The target is 8-oxo-dGTP diphosphatase, an enzyme that breaks down an oxidized nucleotide before it can enter DNA. The modelled site combines an exposed loop with neighboring strands and helices, offering a nanobody a mix of aromatic, aliphatic and charged side chains.

Target sequence: MKKHIEVVAAVIIADQQVLCAQRSDSMSLPLLWEFPGGKVEPGESKSTALKREIKEELLCDIVVEDKITTTTYDYDFGVVHLHSYHCTLQTQAPTLTEHKAMKWLNITELQQLAWAPADISTVNMISQFY

Starting nanobody: QVQLVESGGGLVQAGGSLRLSCAASGFTSSDYATAWFRRAPGKEREFVAAIEGSSGKTYYADSVKGRFTISRDHAKNTVSLQMNSLRPEDTAVYYCAAWGLGAEYLFSPRGKAYWGQGTRVTVSA

This is the structural model for those sequences.
């Protein structure tokens, strides 16, 4: 039976642009793009997990707004339940700690990136709003 | 321990075809994903195509869709990239990458990736 993994992701929007992060070449799914986030730990709410992950990965504070969607994707290594949230920046601009690169893109530009499979549905959902 | 070896690169005229191979060894399971990336002179590595392990689901960059086909040969433990209708802008060093090995593959998407050393493809006008 495959493992089930609860993951949160932040769709961070500032000045009508979406923050996209590129996975490093040493990570699984290397060089693919994702919305930053991570696993929900035992006893942790999804909002708390997301704030923690974003502080660790981007050294910034966010406000977690509305939930966008939950996507279930059956990877070879496990079933991921990805909970994506609209977020805004509360403090200073993001600074990468482990990702290879980041881009601020307009909604219409998101389809130009090679996304990690689990993030594709979120990209499509966001793109339909505009 | 894990090793990926690319082969099949070379010089070809525009409109021609090449078939790249990525041979994998050292994996403890055959259930791993494999992808091709390329690096053109002066540019960053970009995604080309990927194939998932057990599902066989494939993904392609828009720039190669309809021209390139990724496939897996489980018996030979190889992944191939058939490149048709080649264009000068396809000139690059092509790298294969794989992931999903060991205990790390139980954690989406935090596992470790392994890379080949690359094979050069030159497409002349």
């Amino acid at each position: 039976m495959k493992k089930h993994i609860e993951v949160v992701a932040a769709v961070i929007i500032a000045d009508q642009q979406v923050l996209c992060a590129q996975r490093s070449d040493s990570m699984s799914l290397p060089l693919l793009w994702e919305f930053p986030g991570g696993k929900v730990e035992p006893g942790e709410s999804k909002s708390t997990a997301l704030k923690r992950e974003i502080k660790e990965e981007l050294l910034c504070d966010i406000v977690v707004e509305d939930k966008i969607t939950t996507t279930t994707y059956d990877y070879d290594f496990g079933v991921v339940h990805l909970h994506s949230y609209h977020c805004t920046l509360q403090t200073q601009a993001p600074t990468l700690t482990e990702h290879k690169a980041m881009k601020w893109l307009n909604i219409t530009e998101l389809q130009q990136l090679a996304w990690a499979p689990a993030d594709i549905s979120t990209v499509n959902m966001i793109s339909q709003f505009y | 321990q894990v090793q990926l070896v690319e082969s099949g690169g070379g010089l070809v005229q525009a409109g021609g075809s090449l078939r790249l191979s990525c041979a994998a060894s050292g994996f403890t399971s055959s259930d791993y994903a494999t992808a091709w990336f390329r690096r053109a002179p002066g540019k960053e590595r970009e995604f080309v195509a990927a194939i998932e392990g057990s599902s066989g689901k494939t993904y392609y960059a828009d720039s190669v869709k309809g021209r390139f086909t990724i496939s897996r040969d489980h018996a030979k433990n190889t992944v191939s990239l058939q490149m048709n209708s080649l264009r000068p802008e396809d000139t690059a060093v092509y790298y294969c990458a794989a992931w999903g090995l060991g205990a790390e593959y139980l954690f989406s998407p935090r596992g470790k990736a392994y890379w080949g050393q690359g094979t050069r493809v030159t497409v002349s006008a």

All structures and changes in binding here are predictions, not measurements. Residues are numbered sequentially along each chain, without an antibody scheme. Each trial makes one swap in the baseline, the best design so far.

## Trial 1: Y105→W

The binder's Y105, in CDR3, has no settled partner on the target, so what does a larger ring do? The ranking hardly moves, and the baseline keeps tyrosine. W105 makes a backbone hydrogen bond with target S28, but its ring appears to find nothing to hold.

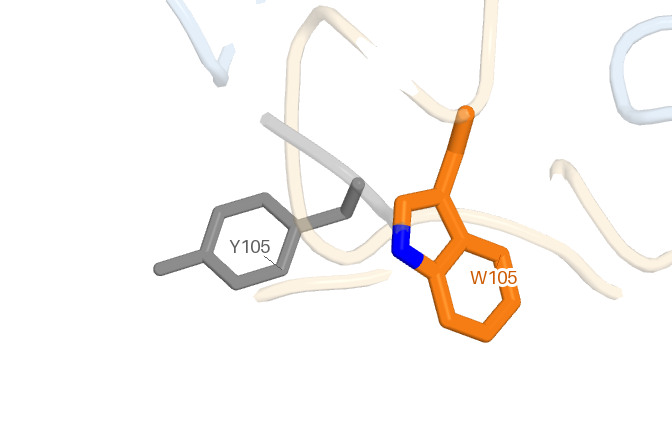
Y105→W with the old binder laid onto the new pose, old side chain gray and new orange; target residues, blue elsewhere, are too distant to draw. The close-ups each come from a single predicted structure, whose polar contacts are dashed; the text follows the consensus of the predictions, so the two can differ.

## Trial 2: G53→W

In CDR2, G53 makes a backbone hydrogen bond with target D76. What happens with tryptophan in its place? The design ranks better and becomes the baseline. W53 has no lasting target contact, and binder R45 stops resting against target L31, so the contacts do not explain the gain.

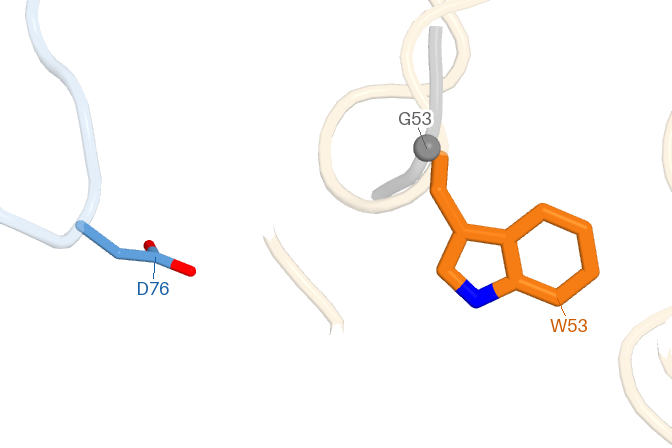
G53→W beside target D76.

## Trial 3: Y59→F

CDR2's Y59 lies against target P117. Does removing its hydroxyl matter? Predicted affinity is essentially unchanged, and tyrosine stays. F59 touches target P117 and I120, while binder P109 loses target E98 and binder G111 loses its backbone bond to target S28. The hydroxyl seems dispensable.

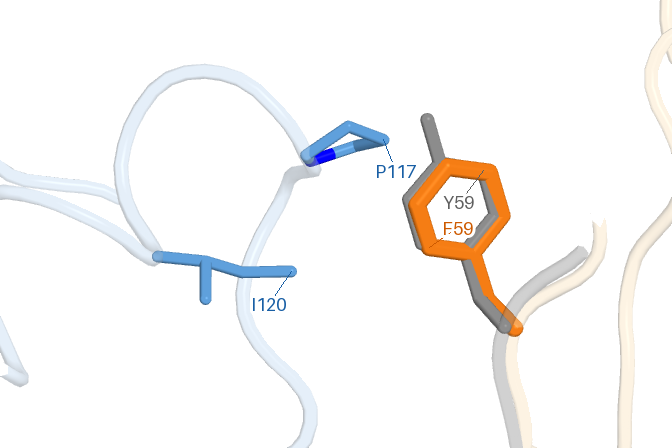
Y59→F with target P117 and I120.

## Trial 4: F107→V

F107 in CDR3 leans on target V7. How does the smaller valine fare? It is superior by the score and is carried forward.

V107 has no consistent partner, but the binder settles differently. Its L101 meets target Y75, E104 hydrogen-bonds to target S28, and Y105 takes over target V7, while A103 and P109 let go of target F77 and E98. Removing the ring may free the loop to seat its other side chains.

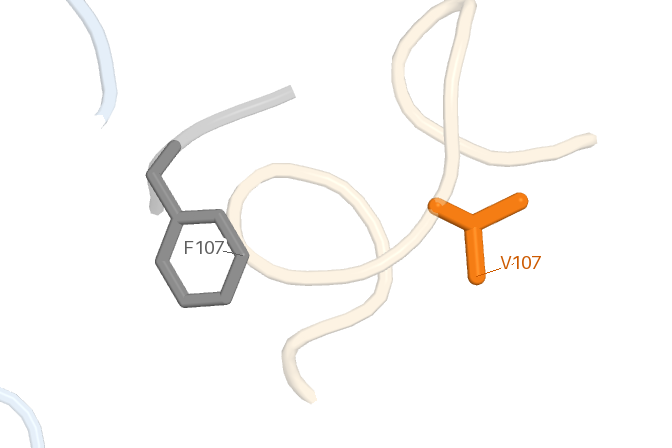
F107→V, with the old binder laid onto the new pose.

## Trial 5: L101→I

CDR3's L101 now touches target Y75. Can its isomer isoleucine do the same job? Predicted affinity decreases, so leucine stays. I101 still reaches Y75, but the binder moves: V107 gains target K39, while E104 and Y105 lose target S28 and V7. Branching nearer the backbone may disturb the loop's fit.

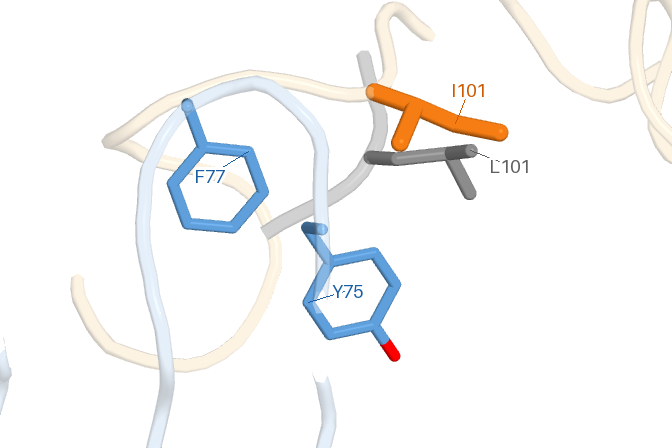
L101→I with target Y75 and F77.

## Trial 6: G111→W

G111 in CDR3 only grazes target S26, M27 and S28. What does tryptophan do here? It ranks far worse and is dropped. The variant cannot be placed reliably on the target, possibly because a large side chain has no room so close to that loop.

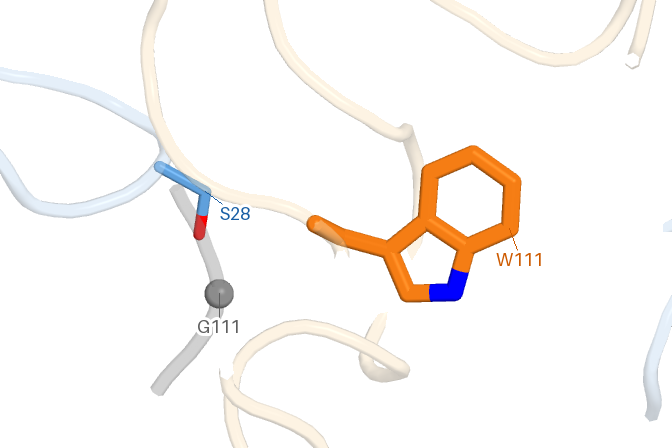
G111→W near target S28, with the variant laid onto the earlier design's pose.

## Trial 7: A113→G

CDR3's A113 bonds backbone to backbone with target S26 and rests against target P30. Does its methyl group matter? Predicted affinity decreases sharply with glycine, and the baseline keeps alanine. No dependable binding arrangement emerges. Glycine probably gives up the nonpolar contact with proline and loosens the backbone that makes the hydrogen bond.

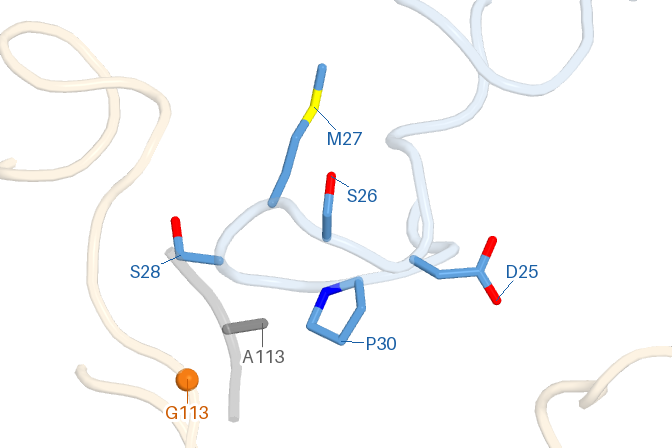
A113→G with target D25, S26, M27, S28 and P30.

## Trial 8: L106→I

L106 in CDR3 sits against target F77. What if it becomes isoleucine? The result is far inferior by the score, and leucine remains. I106 touches both target Y75 and F77, but in the altered pose binder Y105 leaves target V7 and V80, and binder E104 loses its bond to target S28. The new contacts apparently cannot repay the disruption to those neighbors.

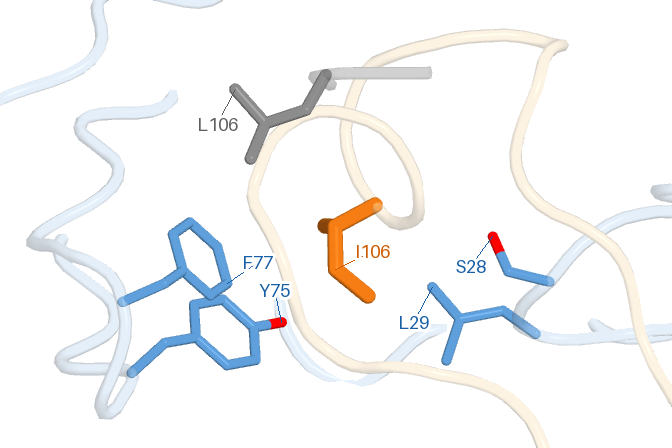
L106→I with target S28, L29, Y75 and F77, the old binder laid onto the new pose.

## Trial 9: G100→L

CDR3's G100 just brushes target S28. How does leucine compare? Predicted affinity increases, and the swap joins the baseline. L100 makes no persistent target contact, leaving the gain without a direct explanation. It may help by limiting the loop's flexibility.

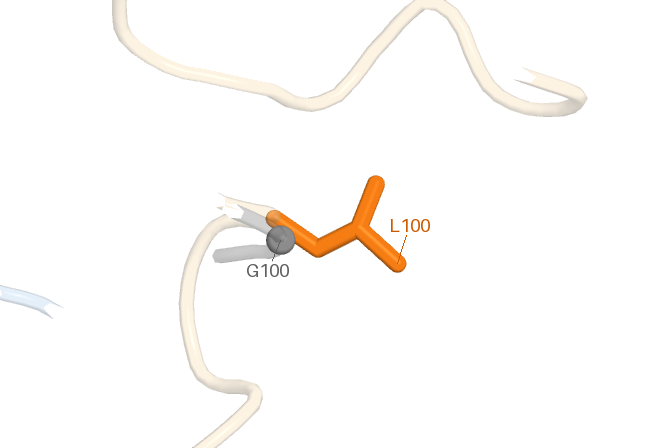
G100→L, with no target residue near enough to draw.

## Trial 10: Y105→E

By now binder Y105 nestles among target V7, Y75, F77 and V80, with a backbone hydrogen bond to target K39. What does glutamate do in this setting? The design ranks far worse and is discarded.

E105 has only a backbone hydrogen bond with target S28, and binder E104 and R110 lose contacts too. A charged carboxylate is probably a poor substitute for a ring in this hydrophobic patch. The earlier, neutral tryptophan swap kept a ring and came before this position engaged the patch.

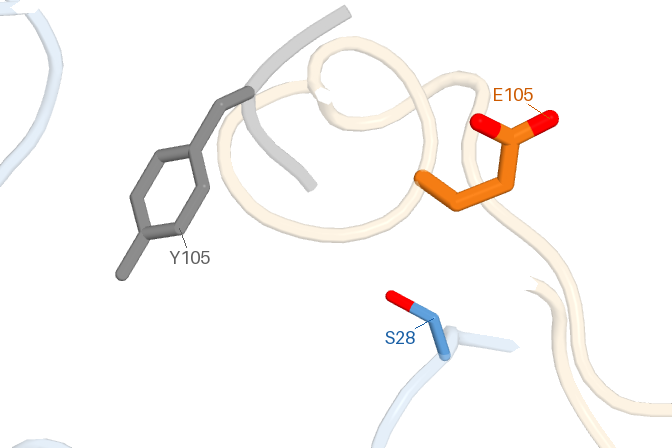
Y105→E near target S28, with the old binder laid onto the new pose.

## Trial 11: R110→I

CDR3's R110 forms salt bridges with target E57 and E98, touches target M27, and makes backbone hydrogen bonds with target R23 and S28. How does isoleucine fare? It is inferior by the score, so arginine stays. I110 holds none of these contacts, although binder G111 regains its backbone bond to target S28. The acidic pair likely favors a long, positive side chain.

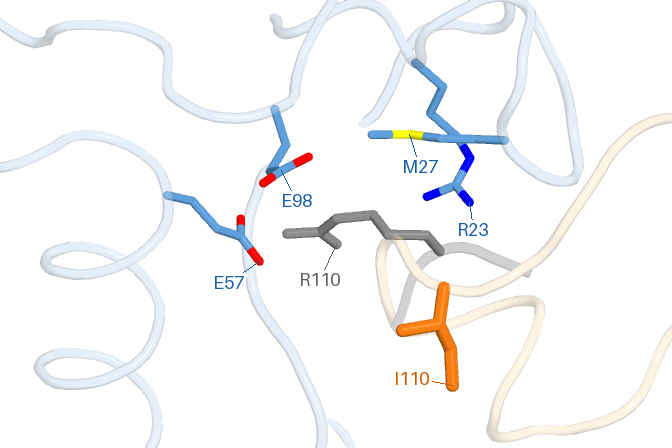
R110→I with target R23, M27, E57 and E98.

## Trial 12: Y59→I

Binder Y59 still lies against target P117. Can an aliphatic side chain serve there? Isoleucine ranks worse and is not kept. It preserves the proline contact, while binder Y105 loses target F77. Since phenylalanine is tolerated in an earlier baseline, a flat ring may suit proline better than a branched chain does.

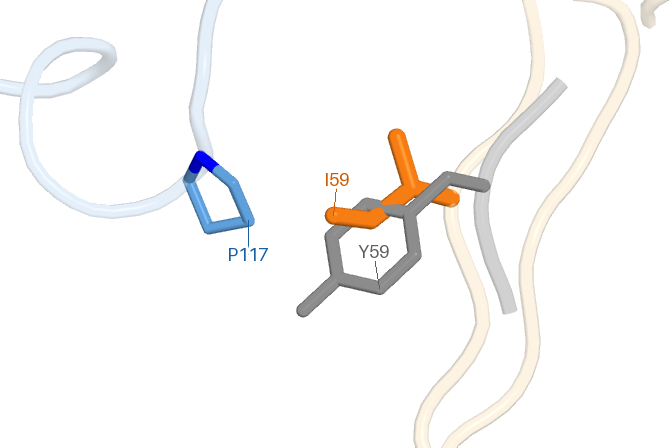
Y59→I beside target P117.

## Trial 13: G111→F

Binder G111 still skims target S26 through S28, so what happens with phenylalanine? Predicted affinity decreases steeply, and glycine remains. F111 adds no firm contact, and the binder repositions, pulling its E104 from target S28 and its Y105 from target V7 and K39. As with tryptophan, bulk is the likely problem.

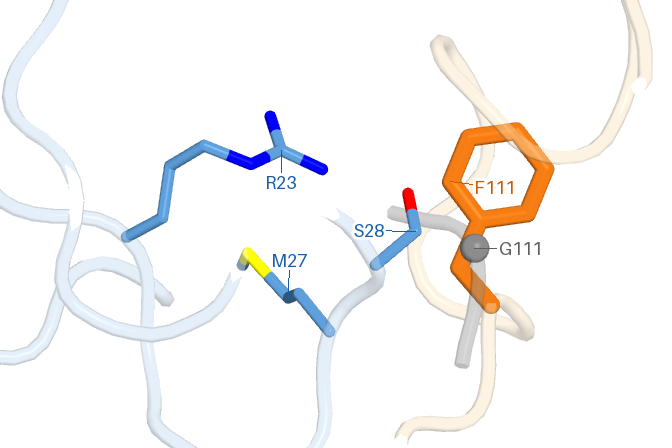
G111→F with target R23, M27 and S28.

## Trial 14: E104→Q

E104 in CDR3 hydrogen-bonds to target S28. Does neutral glutamine change things? The two designs rank about level, leaving the baseline as it is. Q104 trades the bond for contact with target L29, suggesting that neither the charge nor that bond is essential alone.

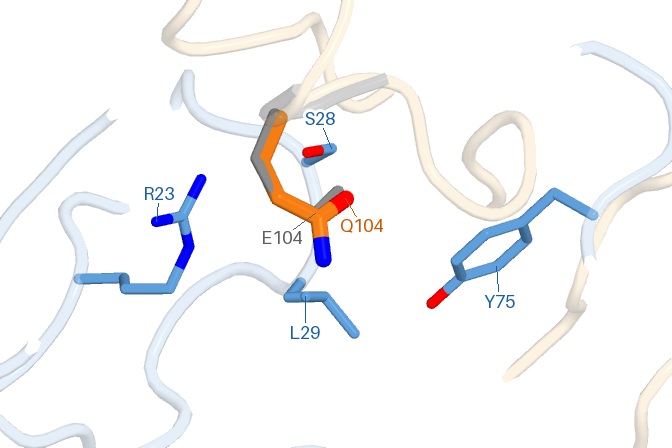
E104→Q with target R23, S28, L29 and Y75.

## Trial 15: S108→H

CDR3's S108 has no regular target partner. Would histidine find one? Predicted affinity stays about the same, and serine is retained. H108 is just as unengaged. Binder R110 gains a salt bridge with target E34 but also nears the positive target R23, effects that may cancel.

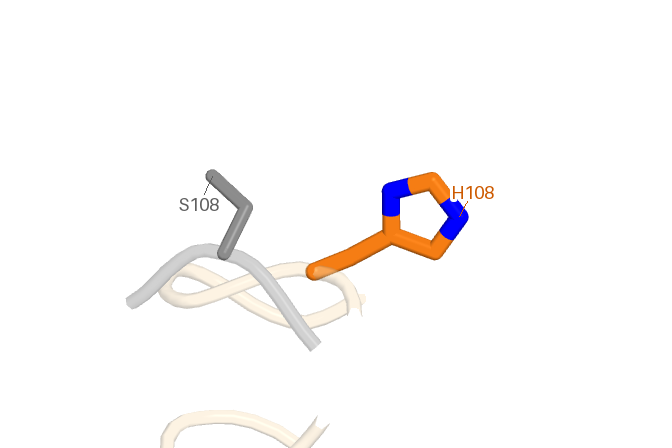
S108→H, with no target residue within drawing range.

## Trial 16: A103→H

A103 in CDR3 makes only glancing contact with target S28. What does histidine bring? The result is roughly a tie, and alanine stays. H103 merely skirts target S28 and F77. Binder E104 gains target L29 while binder Y105 loses target K39 and F77, perhaps an even exchange.

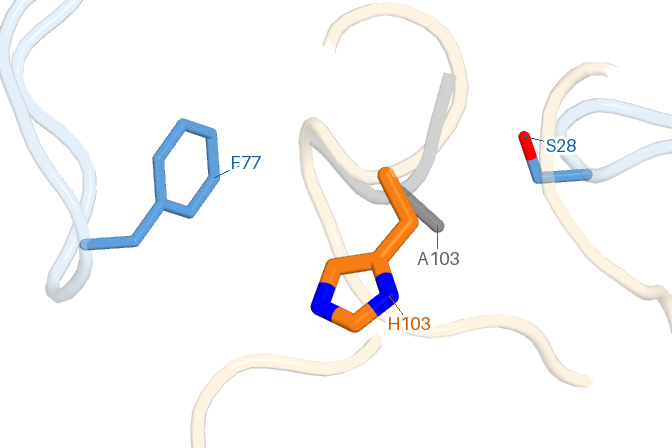
A103→H with target S28 and F77.

## What the target wants

The best design carries G53→W, F107→V and G100→L, and ranks far better than the start.

Final nanobody: QVQLVESGGGLVQAGGSLRLSCAASGFTSSDYATAWFRRAPGKEREFVAAIEWSSGKTYYADSVKGRFTISRDHAKNTVSLQMNSLRPEDTAVYYCAAWLLGAEYLVSPRGKAYWGQGTRVTVSA

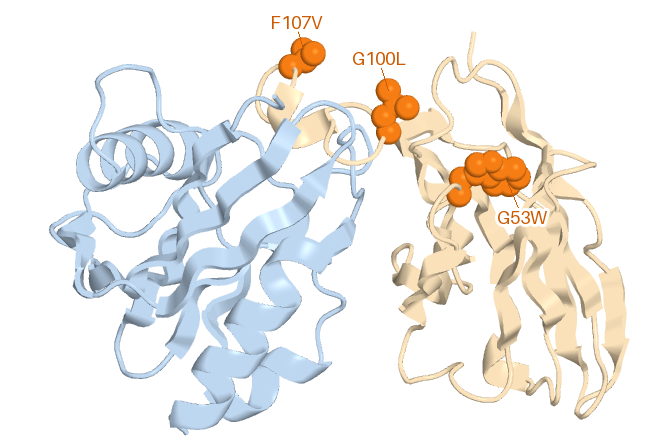
The final complex, with the target pale blue, the binder pale orange and the side chains that differ from the start as orange spheres.

None of the retained side chains holds a steady target contact, so their benefit is probably indirect. The modelled interface rests on other positions. The binder's F37, W99, A113 and W115 gather around target P30, and its F47 covers target L32 and A114. Framework E44 and R45 form salt bridges with target K100 and D25. Of these binder positions, only 113 is tested, and alanine is strongly preferred to glycine.

Elsewhere on the binder, the predictions favor an aromatic ring at 105 for the hydrophobic patch around target V7, and leucines at 101 and 106 against target Y75 and F77. They also favor arginine at 110 for target E57 and E98, and a ring at 59 against target P117. Positions 103, 104 and 108 tolerate the swaps tried.

The predictions argue against a negative charge at 105, bulky rings in place of G111, and isoleucine at 59, 101, 106 or 110. Even a conservative swap can keep its own contact while unseating its neighbors, so each is best judged by how the whole CDR3 loop sits.